Researcher: The target is a TonB C-terminal domain-containing protein from Sphingomonas.

Target sequence: MDWTTLPDLPYRTAPQMTPAMHDWARGQVRARKCRARRLVDGRPAVRVEVAVLVHSEDGVRATIPRAIGCPSIEQYAAGLVAGFSRNNLTQRTAAPGAAWYRATVTFAWRQ

Starting minibinder: NEKDANASPKARKDLREDARIYVRMFLPKGFSIEQIADMMFFGFSEFSEEKIRETLEEAAAEQ

Predicted complex (target, then binder):
Amino acid sequence: MDWTTLPDLPYRTAPQMTPAMHDWARGQVRARKCRARRLVDGRPAVRVEVAVLVHSEDGVRATIPRAIGCPSIEQYAAGLVAGFSRNNLTQRTAAPGAAWYRATVTFAWRQ
Amino acid sequence: NEKDANASPKARKDLREDARIYVRMFLPKGFSIEQIADMMFFGFSEFSEEKIRETLEEAAAEQ
């Protein structure tokens, strides 16, 4: 999978992260199941890219998280993207047949 | 809840089916029902959070 060439998944309505989602990711880092290698607005962060297979007639058919060495956060991000994309993609993304897109989930928290 | 009473039969079927898939996929990986519900809240906003959690609990009990 060439992640650099994947078009962004075009949500009709931008999904919203909840504090609980961010807090859970912080717990994974504190438990040493992941390393927060990023800062987002000065906050520790983990960013997960998720490949999304979209069929023009069936919608989202698969989500595959990019491996970043954090299996629990990768799986959670894939589940979140599947939920965020349910009935929430613009018609312009429904190319005939199937295509892969990239969605990004960023977990960020106060230390 | 009035949202739950107004949901279509199709939407109710989709919720039950997706709840089973989510439970089968994520419960064995160590995610709690509450975390799985978080994955579903946005996409199933026609339902209350309580209904989504209850549906997930029902799906978990079926295994």

Modeller: All structures and binding effects here are computed, not measured, and may be mistaken.

Researcher: Binder M25, in helix 2, has no lasting contact with the target. What does M25H do?

Modeller: Predicted affinity falls sharply. Histidine only grazes target Q75, and the contacts don't explain so large a loss.

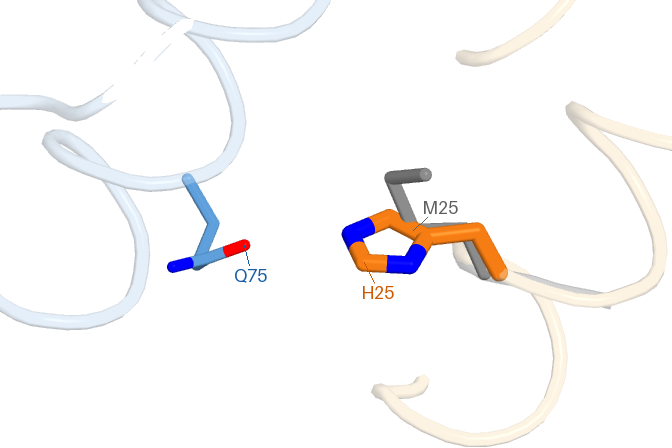
M25H near target Q75, with the old side chain gray, the new one orange and target residues blue. These views use one predicted model apiece and draw its polar contacts as dashes; the text follows the consensus of the predictions, so the two can differ.

Researcher: And F44L, where the binder's loop phenylalanine rests against target R86?

Modeller: It scores far below the starting design, with no reliable pose. A flat aromatic ring may suit arginine's charged group in a way leucine cannot.

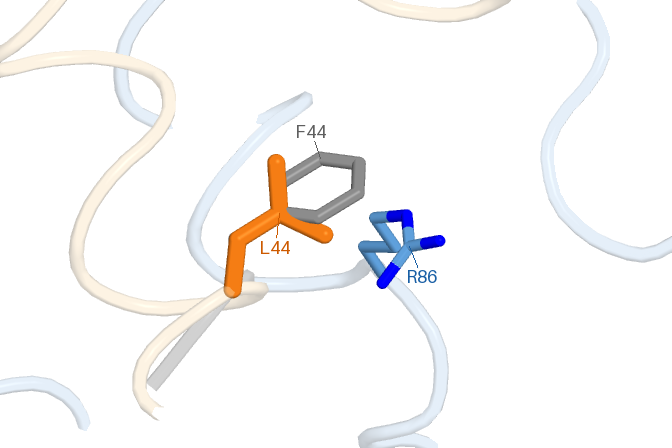
F44L beside target R86.

Researcher: Y22, in binder helix 2, hydrogen-bonds to the backbone of target G83. How does Y22Q fare?

Modeller: The modelled interface deteriorates badly. Glutamine keeps no stable contact, probably because it cannot reach as far as tyrosine's hydroxyl.

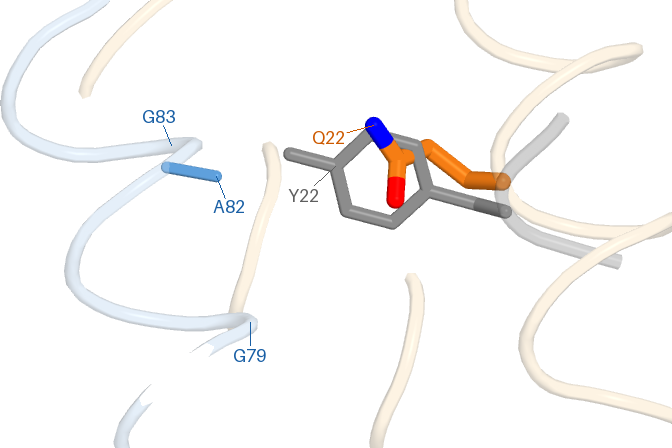
Y22Q with target G79, A82 and G83.

Researcher: What about F42L/F44Y? Binder F42, in helix 3, lies against target T13, P15 and F84, while F44 meets target R86.

Modeller: This mutant scores far below the start. There is no dependable pose, and the pair alone cannot tell us which replacement is responsible.

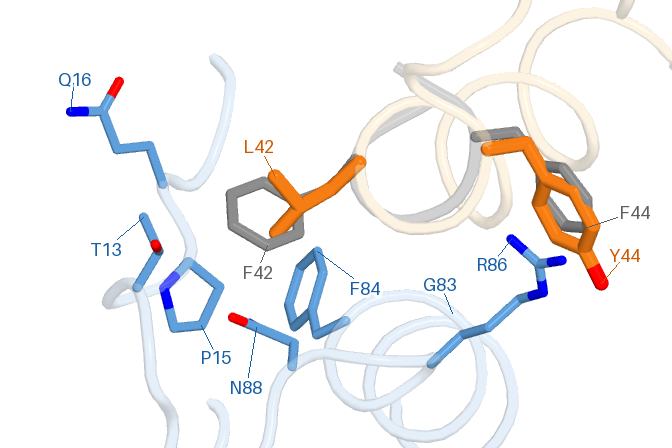
F42L/F44Y with target residues including T13, P15, F84 and R86.

Researcher: And F42L alone, changing only the side chain against target T13, P15 and F84?

Modeller: Predicted affinity falls steeply, again without a trustworthy pose. In this background, leucine apparently cannot stand in for the ring. F42L could account for the pair's loss, leaving the effect of F44Y unknown.

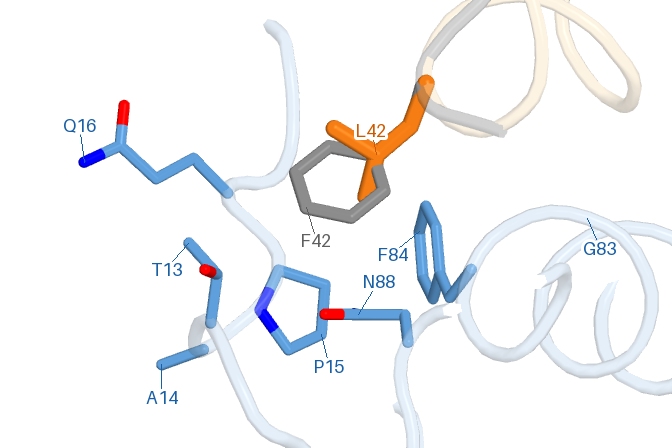
F42L with target residues including T13, P15 and F84.

Researcher: Binder K29, in helix 2, leans on target Q75. What happens with K29L?

Modeller: It scores below the start, which remains the incumbent. Leucine still meets Q75, and binder Y22 gains a hydrogen bond to target G79's backbone, but binder Q35 leaves target W24. Lysine's long, polar-tipped chain may suit the neighboring glutamine better.

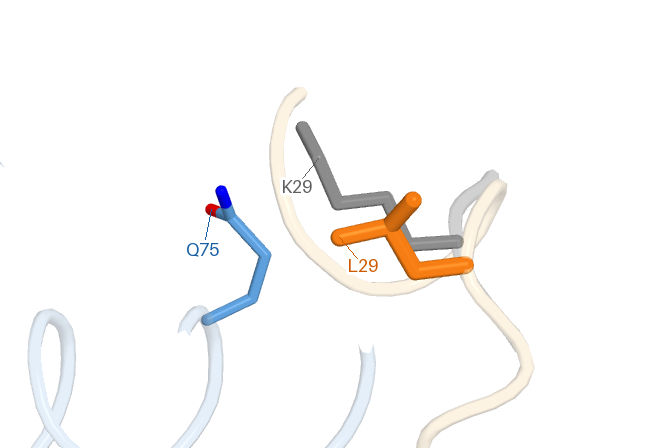
K29L beside target Q75.

Researcher: D38, in binder helix 3, only brushes target A20, M21, Y76 and L80. What does D38H give?

Modeller: The modelled interface improves, making this the incumbent. Histidine hydrogen-bonds to target T18 and sits against A20. A polar ring probably suits this largely hydrophobic patch better than a negative charge.

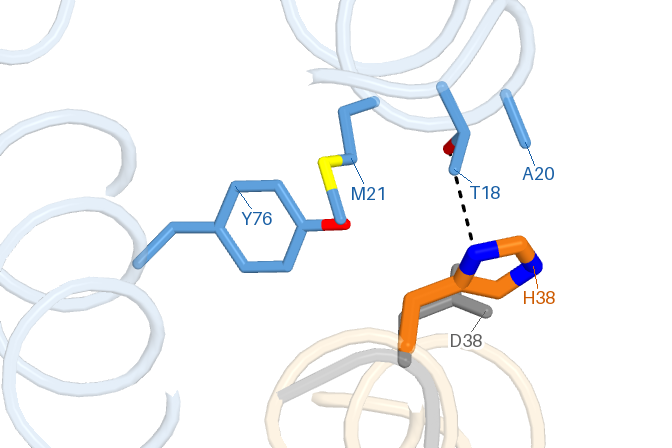
D38H with target T18, A20, M21 and Y76.

Researcher: How about M25R/F42N? Binder M25 has no regular partner, and F42 covers target T13, P15 and F84.

Modeller: Predicted affinity rises, and both replacements are carried forward. Arginine hydrogen-bonds to target T63 at both backbone and side chain, while asparagine retains contact with F84. Binder F26 picks up target Q75, though binder H38 loses its hold on target T18 and A20, and binder M39 leaves target L80. The new hydrogen bonds may outweigh those losses, but neither replacement can be credited alone.

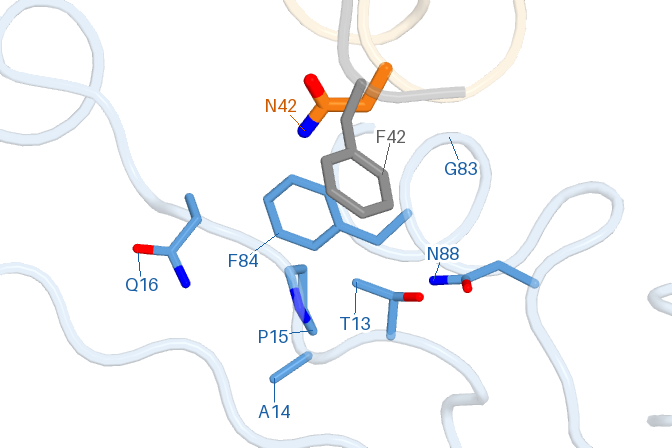
F42N with target residues including T13, P15 and F84.

Researcher: The binder's loop residue F31 nestles against target W24, Q75 and Y76. What follows from F31I?

Modeller: A large fall in predicted affinity. Isoleucine keeps Q75 and Y76 but misses W24. Despite new contacts for binder Q35 and M39, binder N42 loses target F84, and binder E46 loses its salt bridge to target R86. Spanning the target's two aromatic residues likely takes a broad ring.

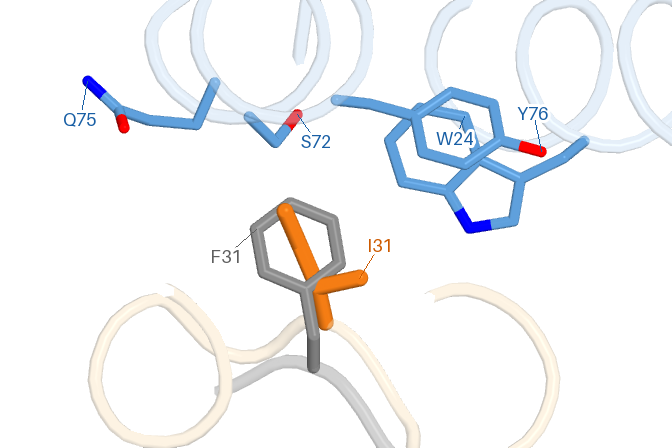
F31I with target W24, S72, Q75 and Y76.

Researcher: And K29A, shortening the binder lysine that lies along target Q75?

Modeller: That scores below the incumbent. Alanine makes no persistent contact. Since leucine also lost ground, both length and a polar tip may matter here.

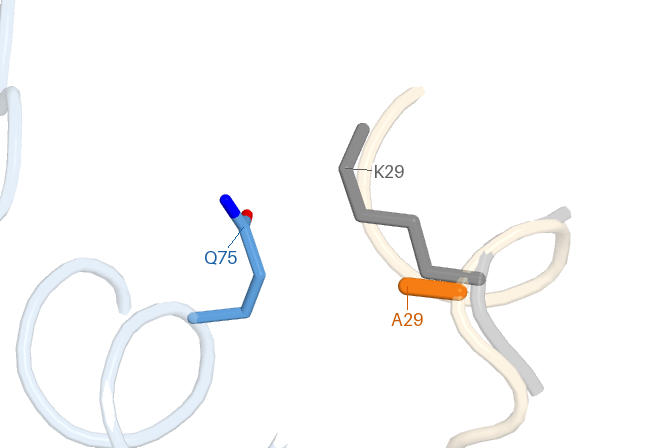
K29A beside target Q75.

Researcher: Binder H38 now only skims target A20, M21, Y76 and L80. How does H38W compare?

Modeller: The modelled interface deteriorates severely, although tryptophan settles against A20 and binder M39 regains target L80. Those contacts don't explain the drop; perhaps the double ring is too bulky for the site.

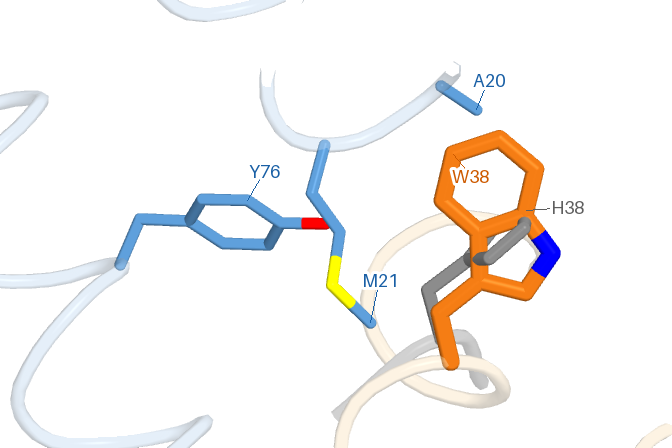
H38W with target A20, M21 and Y76.

Researcher: F41, in binder helix 3, has no consistent target contact. What about F41I?

Modeller: It scores above the incumbent and takes its place. Isoleucine has no consistent contact either, and the salt bridge from binder E46 to target R86 disappears. The contacts offer no reason for the gain, which might arise within the binder's own fold.

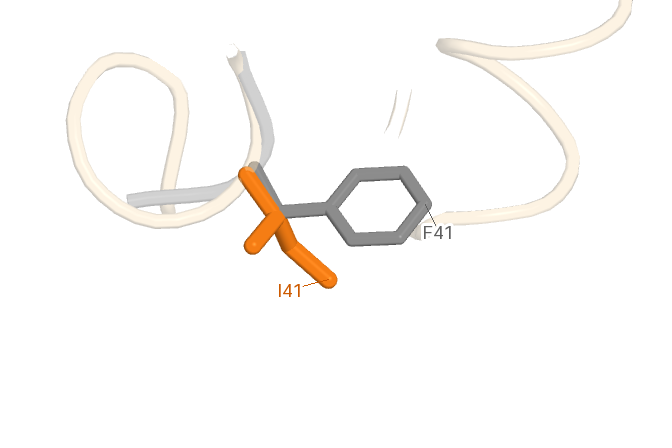
F41I, with no target residue near enough to draw.

Researcher: Binder Q35, also in helix 3, touches target W24. What does Q35P do?

Modeller: Predicted affinity rises, so proline is kept. It lies against target W24 and Y76, while binder H38 now contacts target A20 and M21 and hydrogen-bonds to Y76. Proline's compact ring often fits aromatic faces, and its rigidity may help seat the helix.

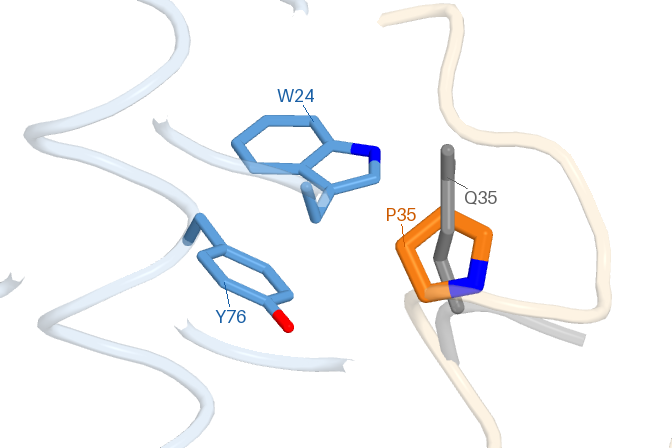
Q35P with target W24 and Y76.

Researcher: And P35K/G43D? Binder P35 meets target W24 and Y76, and G43, in the same binder helix, hydrogen-bonds through its backbone to target R86.

Modeller: The mutant scores far below the incumbent and adopts a different pose. Lysine just grazes target M1, and aspartate forms a salt bridge with target R66. Either new charged side chain could be disrupting the earlier fit.

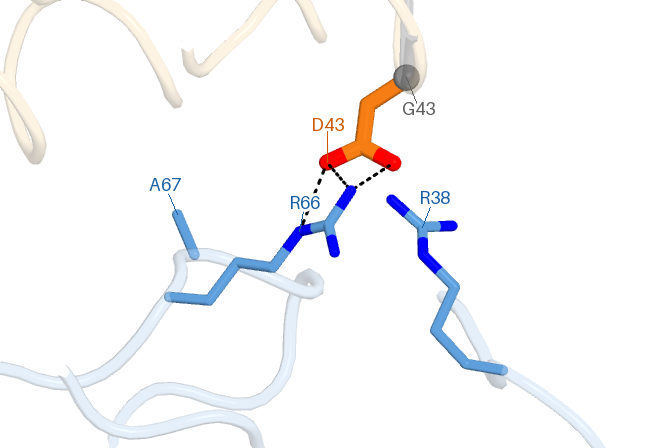
G43D with target R38, R66 and A67, the old binder overlaid on the new pose.

Researcher: Binder N42 now touches target Q16 and F84 and hydrogen-bonds to Q16's backbone. What happens with N42L?

Modeller: Predicted affinity is essentially unchanged, and the incumbent stays. Leucine rests on target P15 and F84, perhaps trading the hydrogen bond for hydrophobic contact. Leucine here was very costly in the starting design, so this position's needs seem to depend on the rest of the binder.

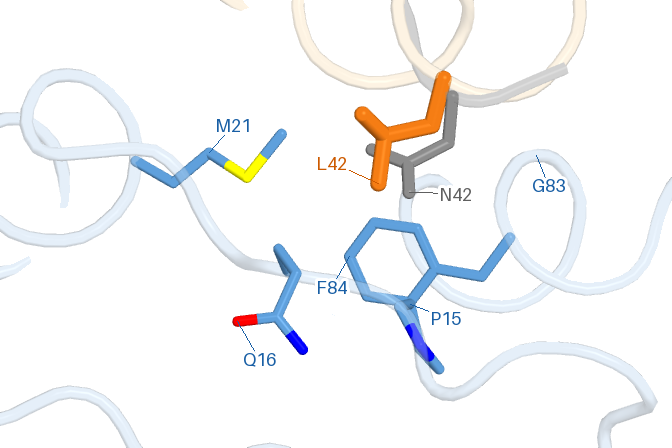
N42L with target residues including P15, Q16 and F84.

Researcher: What about D14N/H38F? D14, in binder helix 2, forms a salt bridge with target R86. Binder H38 contacts target A20, M21 and Y76, hydrogen-bonding to that tyrosine.

Modeller: The modelled interface deteriorates, so neither is kept. Asparagine scarcely reaches R86, and phenylalanine retains A20 and M21 but loses Y76. The missing salt bridge, the missing hydrogen bond or both could be responsible.

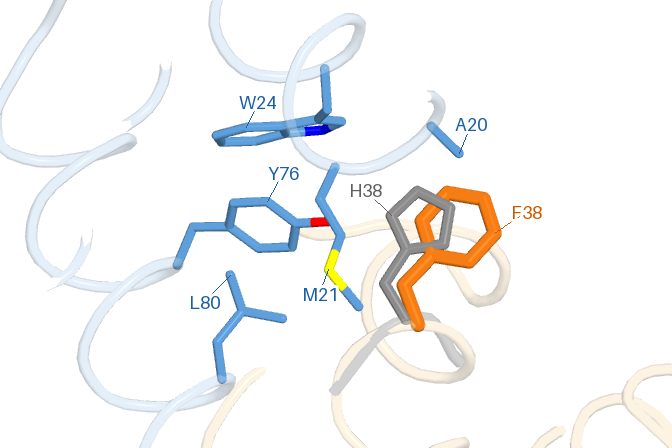
H38F with target A20, M21, W24, Y76 and L80.

Researcher: Which design comes out best overall?

Modeller: The one carrying M25R/Q35P/D38H/F41I/F42N. It scores far above the start, and its interface is predicted with confidence.

Final sequence: NEKDANASPKARKDLREDARIYVRRFLPKGFSIEPIAHMMINGFSEFSEEKIRETLEEAAAEQ

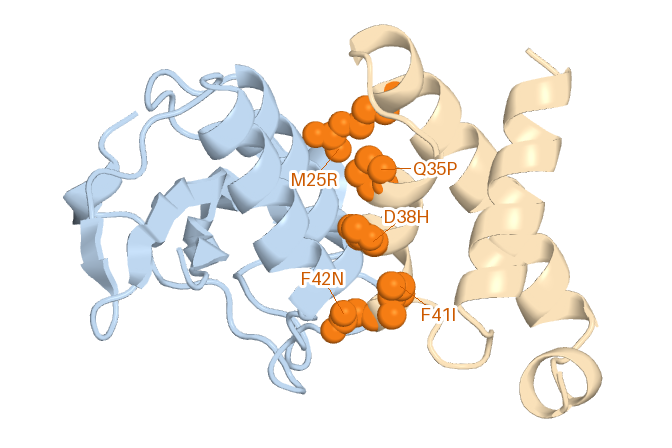
The whole final complex, with the target pale blue, the binder pale orange and side chains that differ from the start as orange spheres.

Researcher: What does this target want from a binder?

Modeller: The predictions favor rings around target W24 and Y76: an aromatic at binder position 31, a compact proline at 35 and a modestly sized, hydrogen-bonding histidine at 38. The binder's hydrophobic F26 and M39 cover the target helix around G79, and its long, polar K29 lies along target Q75.

Target R86 is surrounded by the binder's acidic D14 and D18, G43 backbone and aromatic F44. Long hydrogen-bond donors also appear suitable, with binder Y22 reaching target G83 and binder R25 reaching target T63, though arginine's benefit was never isolated. Binder position 41 favors isoleucine over phenylalanine, and position 42 accepts asparagine or leucine in the final background.

The predictions argue against removing the aromatic rings at binder positions 22, 31 and 44, and against histidine at 25, leucine or alanine at 29, and tryptophan at 38. P35K/G43D and D14N/H38F are disfavored as pairs.